# Mutating a nanobody against a 4-oxalocrotonate tautomerase-like protein

The target was a 4-oxalocrotonate tautomerase-like domain-containing protein from Pseudomonadota: MPIIRITVPEGTELSKKDIIRTEIKSAVLRTLAPKETKYDYVSVSEAHGVIGDGLPVVDVDLRPGREAERKKALVDAIARILFDALNVDSKDIYVLFRENVAENHYTGGSPLPEWKPASHLDSSDQ

The starting nanobody, numbered sequentially, was: QVQLQESGGGLVQPGGSLRLSCAASGSKDSPRAMGWYRQDPGKGRELVALIFLFGVTLYAGSVKGRFTISRDNAKNTVYLEMSSLKPEDTAVYYCNADVLGPGGPIEEFWGQGTQVTVSS

Backbone model:
Amino acid sequence: MPIIRITVPEGTELSKKDIIRTEIKSAVLRTLAPKETKYDYVSVSEAHGVIGDGLPVVDVDLRPGREAERKKALVDAIARILFDALNVDSKDIYVLFRENVAENHYTGGSPLPEWKPASHLDSSDQ
Amino acid sequence: QVQLQESGGGLVQPGGSLRLSCAASGSKDSPRAMGWYRQDPGKGRELVALIFLFGVTLYAGSVKGRFTISRDNAKNTVYLEMSSLKPEDTAVYYCNADVLGPGGPIEEFWGQGTQVTVSS
């Protein structure tokens, strides 16, 4: 269950923030492949004095186990979405992944299980 | 209602090439993402490749450098160029597409699958 926080420049229009939230949620579902999609938390906020004088910052909190290819695809998707919505160059976007063990994530009072990709090569129980 | 039609599967020798196609029809909007999954009998489907409407791609590590995904947005069609095929690439390949509903959830659609067999 990834949590994504997007910090955008002060004064960003509400309609652009809605587009960013919706498009990044779609990208998260396809790249990070969470099992619980109803509880993916994607939020957009404004801040003054972000990296590069208000340039966008993206924080991603998630369980370990996503392959580097998944993270790279999400980074590339975020860069394109922010370029289309805000005209921000990809080199001016900072994306930080923070991995924390599954037992430190709680929903409904219970810890999350480990995240594992679906794979026929990952049939360890067979 | 969105429908996905796959074509291009078949039998090929190791080292050979195939091109899969999948056309989406019945959608008012272009799919946000299209891609390919594959499945061996009795196993789960695994990601092969994805392509977003704006061209960002994701490949499974096992196919990176050998497979290329592309899409034609005017035709709502996704292609998978498979080269340097190996026996372990043998599977049923399923086309997949996402349509983002108005203000709401993503709707996922699947094709019926096309068999790819890599054998001597």

All structures and changes in binding were computed, not measured.

## 1. p.Phe52Ile, p.Asn96Leu, p.Ala97Val

This variant's predicted interaction gained strength over the starting design, which could not be placed reliably, and it became the baseline. In CDR3, Leu96 rested against target Arg30, while Val97 made no lasting contact. Ile52, in CDR2, grazed target Arg30, Thr31, Ala73 and Ala77. Leucine may have suited arginine's aliphatic stem, although no mutation was tested alone.

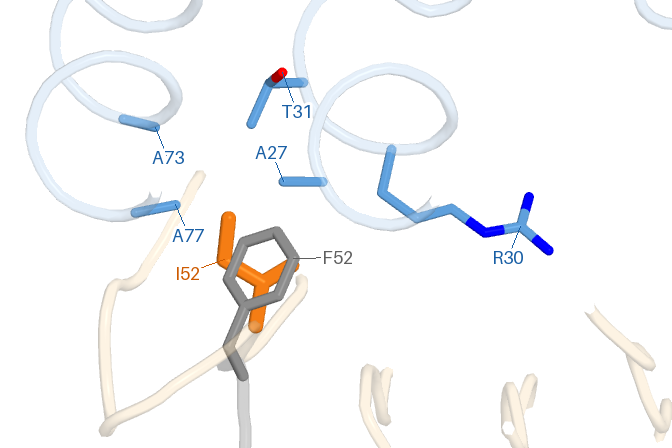
p.Phe52Ile near target Arg30, Thr31, Ala73 and Ala77, with the old side chain gray, the new orange and target residues blue. In every panel, a dashed line is a polar contact in that particular model; some don't hold up in repeat predictions, and the text doesn't count them.

## 2. p.Val56Thr, p.Leu96Asn, p.Ile106Leu

Versus the baseline, this variant was predicted to bind far worse, with no dependable placement. Val56 had contacted target Ala73 and Asp76, and Ile106 target Ser26. Removing Leu96 from target Arg30 was a plausible cause, since asparagine offers less nonpolar surface.

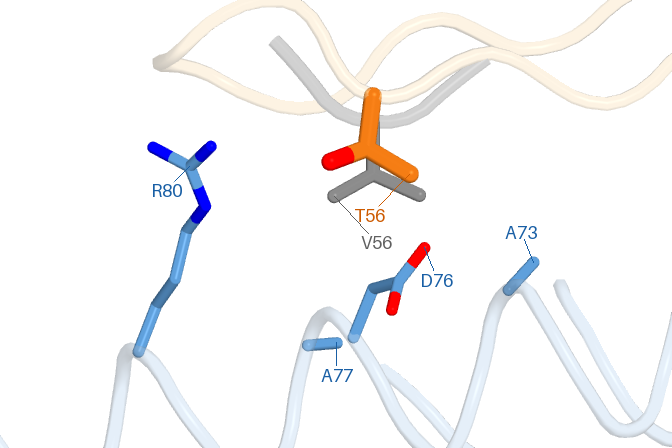
p.Val56Thr, overlaid on the baseline pose, near target Ala73 and Asp76.

## 3. p.Leu58Val, p.Leu96Ile, p.Gly104Phe

The prediction marked this variant as strongly affinity-lowering and left its position uncertain. Leu58 had met target Glu69 and Arg70, Leu96 had met target Arg30, and Gly104 had brushed target Thr22. Beta-branched replacements may have fitted the leucine sites poorly, or phenylalanine may have crowded the loop.

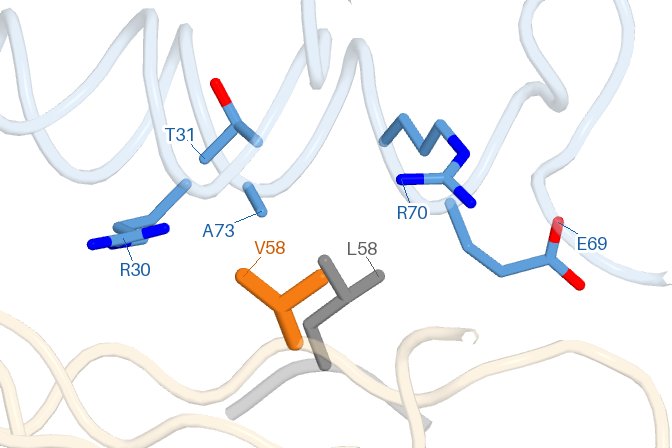
p.Leu58Val near target Glu69, Arg70 and Ala73.

## 4. p.Ile52Thr, p.Phe54Leu, p.Gly104Ser

The modelled interaction lost much strength against the baseline, and no reliable complex emerged. Phe54 had lain against target Arg80 and Ile81, with a backbone hydrogen bond to Arg80, whereas Ile52 and Gly104 had made only glancing contacts. Shrinking two hydrophobic CDR2 residues together may have removed too much surface.

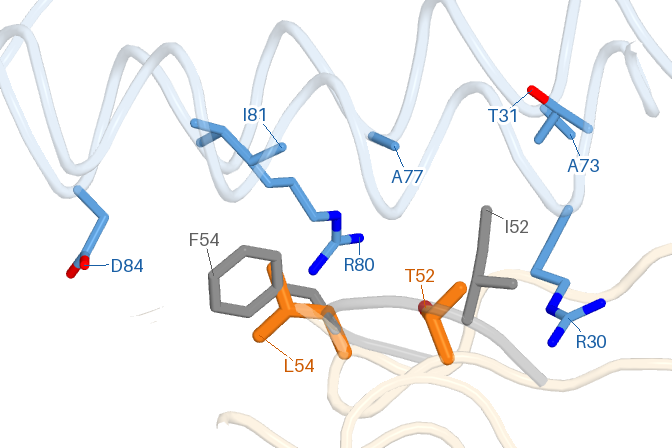
p.Phe54Leu and p.Ile52Thr, overlaid on the baseline pose, near target Thr31, Arg80 and Ile81.

## 5. p.Leu53Trp, p.Thr57Asp, p.Leu58Phe

Predicted binding was far worse than the baseline's, without a trustworthy pose. Leu53 had leaned on target Ile81, Thr57 had skimmed target Ala73, and Leu58 had contacted target Glu69 and Arg70. The aromatic rings may have been too bulky, or the new charge unwelcome.

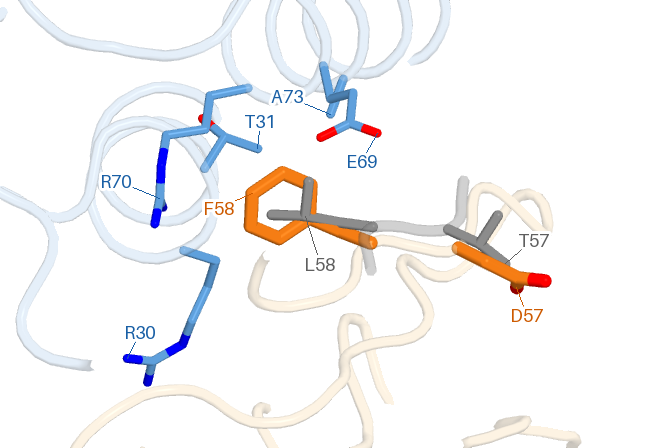
p.Leu58Phe and p.Thr57Asp near target Glu69, Arg70 and Ala73.

## 6. p.Arg32Gln, p.Ile106Leu

This pair was computed to be strongly affinity-lowering, and its placement was unresolved. Arg32, in CDR1, had formed a salt bridge with target Glu23, which neutral glutamine could not reproduce. That seemed a likelier cause than the conservative mutation beside target Ser26.

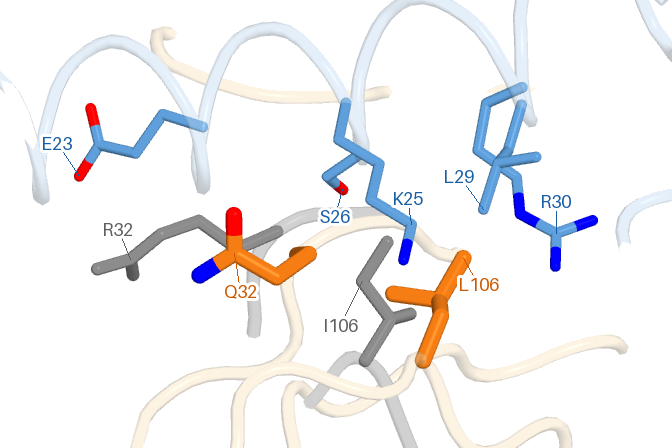
p.Ile106Leu and p.Arg32Gln near target Glu23 and Ser26.

## 7. p.Leu53Arg, p.Pro105Glu

The predicted interaction gained strength, and both mutations entered the baseline. Binder position 53 traded a hydrophobic contact with target Ile81 for a salt bridge to target Glu23, while position 105 stayed unengaged. Elsewhere, Arg32 gained contact with target Ser26, and Ile52 with target Ala27. A second positive charge beside the target's glutamate plausibly helped.

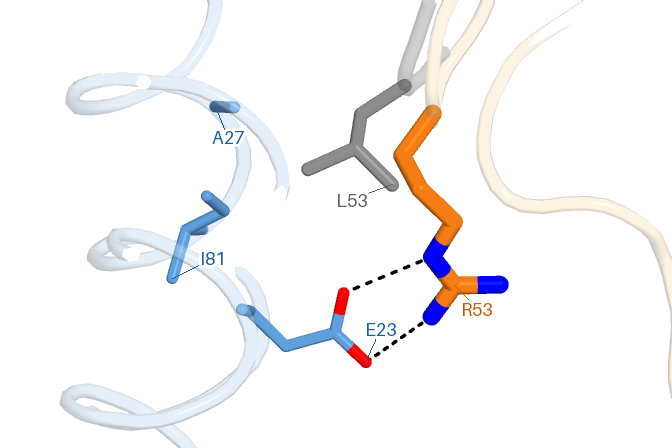
p.Leu53Arg near target Glu23, Ala27 and Ile81.

## 8. p.Ile52Tyr, p.Arg53Asp, p.Asp98Glu

Versus the new baseline, this variant was expected to bind far worse, and its pose was uncertain. Aspartate replaced the arginine paired with target Glu23, probably turning attraction into repulsion. The other mutations enlarged Ile52, which had met target Ala27, and lengthened Asp98, a salt-bridge partner of target Arg30.

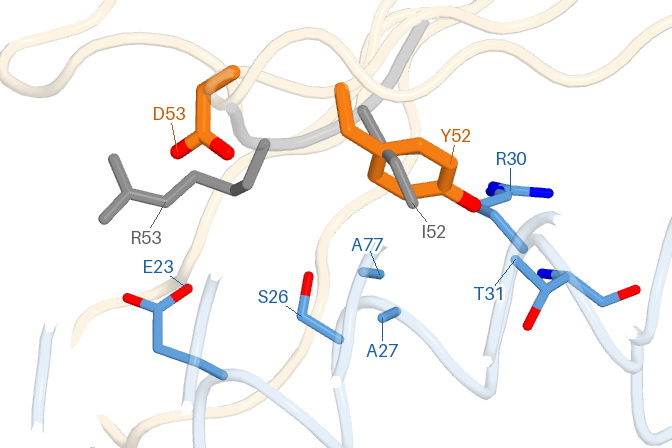
p.Ile52Tyr and p.Arg53Asp, overlaid on the baseline pose, near target Glu23 and Ala27.

## 9. p.Ile52Thr, p.Arg53Tyr, p.Leu58Phe

This combination was predicted to lower affinity sharply and gave no credible placement. Tyrosine could not keep the salt bridge to target Glu23. Threonine added polarity beside target Ala27, and phenylalanine added bulk where Leu58 had met target Glu69, Arg70 and Ala73. Any of these could have contributed.

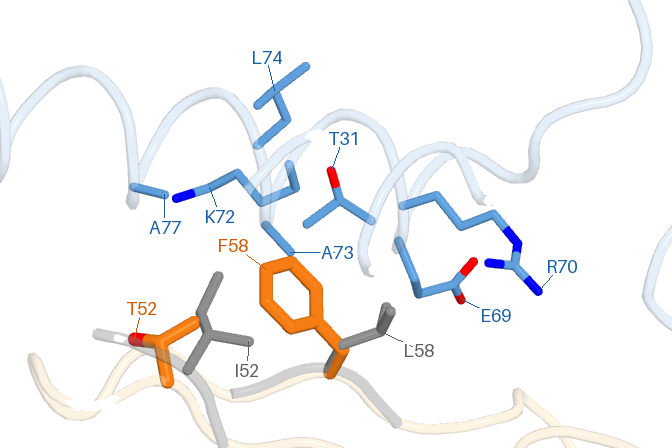
p.Leu58Phe and p.Ile52Thr, overlaid on the baseline pose, near target Thr31, Glu69, Arg70 and Ala73.

## 10. p.Tyr59Asn, p.Asp98Glu

The computed interaction weakened greatly against the baseline, leaving the pose in doubt. Tyr59 had only brushed target Glu69, whereas Asp98 had both contacted and charge-paired with target Arg30. Both variants carrying Glu98 fared badly, suggesting that length mattered as well as charge, though neither isolated it.

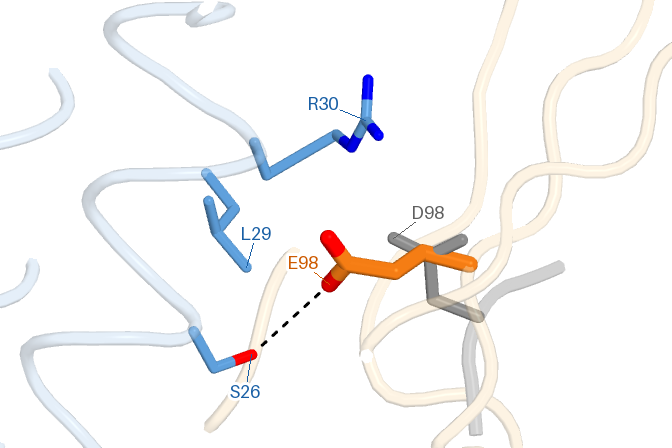
p.Asp98Glu near target Ser26, Leu29 and Arg30.

## 11. p.Phe54Trp, p.Leu58Trp, p.Glu108Gln

Compared with the baseline, this variant bound far worse in the prediction and could not be positioned reliably. Tryptophan may have overfilled Phe54's site on target Arg80, Ile81 and Asp84, or Leu58's beside target Glu69. Glutamine also removed the charge behind Glu108's salt bridge to target Arg30.

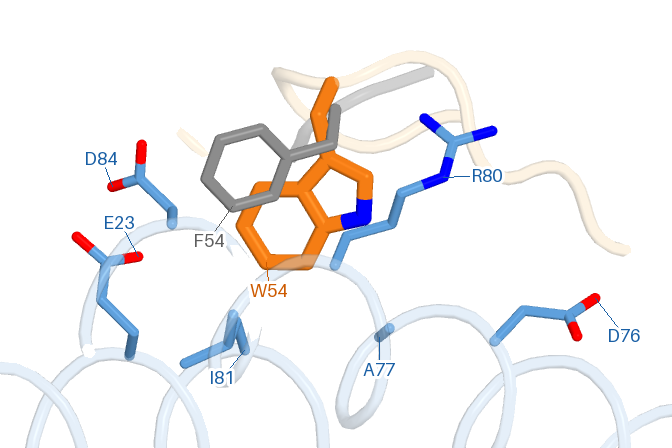
p.Phe54Trp, overlaid on the baseline pose, near target Arg80, Ile81 and Asp84.

## 12. p.Ile52Phe, p.Arg53Leu, p.Glu105Lys

Modelling classed this variant as strongly affinity-lowering. Phe52 kept the contact with target Ala27 and added target Arg30 and Thr31, but Leu53 lost the salt bridge to target Glu23 and found no stable partner. Binder position 105 remained unengaged. Broader packing apparently did not compensate for the lost charge pair.

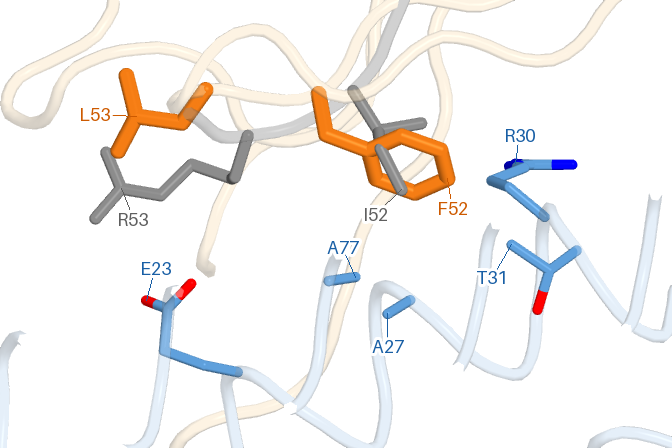
p.Ile52Phe and p.Arg53Leu near target Glu23, Ala27, Arg30 and Thr31.

## 13. p.Arg32Lys, p.Phe54Leu, p.Val56Thr

The modelled interaction gained strength, and this variant became the baseline. Lys32 and Leu54 preserved their predecessors' contacts. Thr56 kept valine's fit against target Ala73, Asp76 and Ala77, adding hydrogen bonds to Asp76 and the Ala77 backbone. The nanobody shifted, giving Arg53 another salt bridge, to target Asp84, while Ile52, Leu58 and Asp98 lost packing against target Ala27, Arg70 and Arg30, respectively.

The new polar bonds plausibly outweighed those losses. Thr56 and Leu54 had appeared in variants 2 and 4, so a poor combination did not rule out its members.

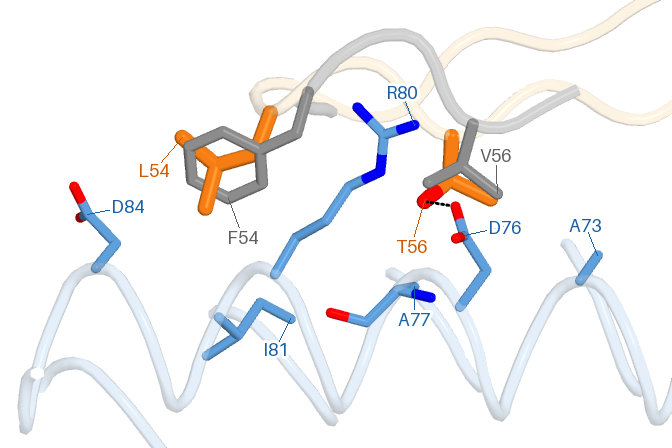
p.Val56Thr and p.Phe54Leu near target Asp76, Ala77, Arg80 and Ile81.

## 14. p.Ile52Leu, p.Val97Ala, p.Ile106Leu

Versus that baseline, this variant was predicted to bind better, and all three mutations were kept. Leu52 settled against target Ala27, which isoleucine had only grazed. Leu106 retained target Lys25 and Ser26 but lost Leu29, and binder position 97 still lacked a partner. Leu58 regained target Arg70, and Asp98 nestled against target Ser26. The gain may have reflected subtle repacking.

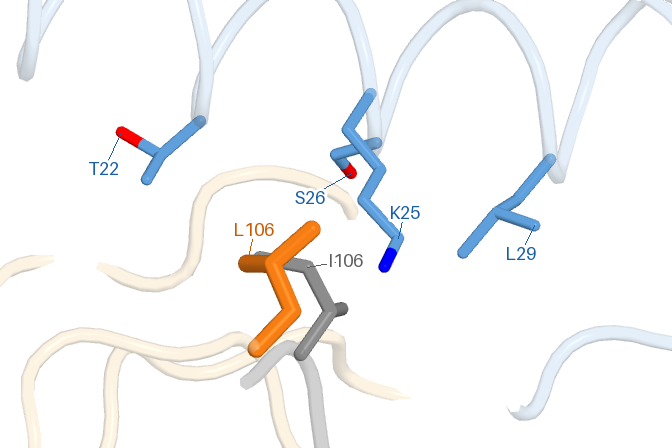
p.Ile106Leu near target Lys25, Ser26 and Leu29.

## 15. p.Arg53Tyr, p.Gly104Tyr, p.Glu108Gln

This variant was predicted to be strongly affinity-lowering. Tyr53 lost the salt bridges to target Glu23 and Asp84, and Gln108 merely skimmed its former charge partner, target Arg30. Tyr104 made no lasting contact where glycine had brushed target Arg21 and Thr22. The pose shifted, and Asp98 lost its hydrogen bond and packing with target Ser26. The missing charges offered the simplest explanation.

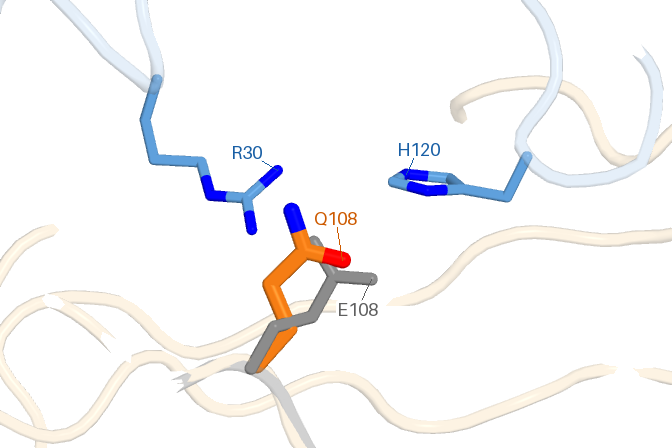
p.Glu108Gln, with the baseline overlaid on the variant's pose, near target Arg30 and His120.

## What the predictions favored

Variant 14 was the best overall, combining the changes from variants 1, 7, 13 and 14. It had a confidently modelled interface and far better predicted binding than the start: QVQLQESGGGLVQPGGSLRLSCAASGSKDSPKAMGWYRQDPGKGRELVALILRLGTTLYAGSVKGRFTISRDNAKNTVYLEMSSLKPEDTAVYYCLADVLGPGGELEEFWGQGTQVTVSS

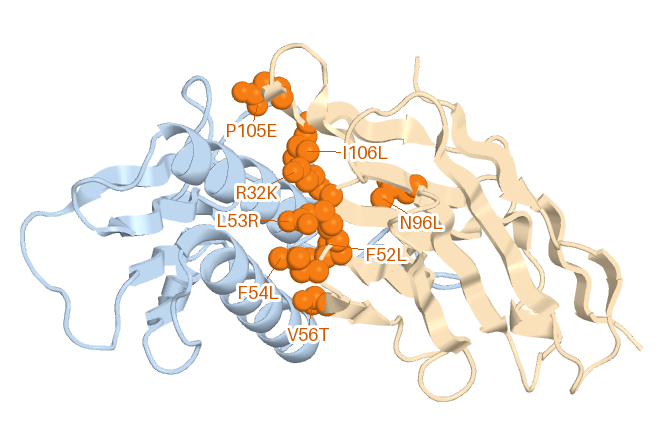
The final complex, with the target pale blue, the binder pale orange and side chains differing from the start as orange spheres.

The predictions favored complementary charges: binder Lys32 and Arg53 facing target Glu23, with Arg53 also reaching target Asp84, and binder Asp98 and Glu108 facing target Arg30. Binder Thr56 supplied a small hydrogen-bonding side chain for target Asp76 and Ala77.

Around these, leucines suited the target's helices. Leu50 and Leu96 covered target Arg30, Leu52 met target Ala27, Leu54 and Leu58 lay along the target from Glu69 to Asp84, and Leu100 and Leu106 covered target Thr22, Lys25 and Ser26.

Because mutations always came in groups, individual preferences remained inferences. Within that limit, the predictions argued against neutralizing binder positions 32, 53 or 108, lengthening Asp98, replacing Leu96, or placing aromatic rings at positions 52, 53, 58 or 104.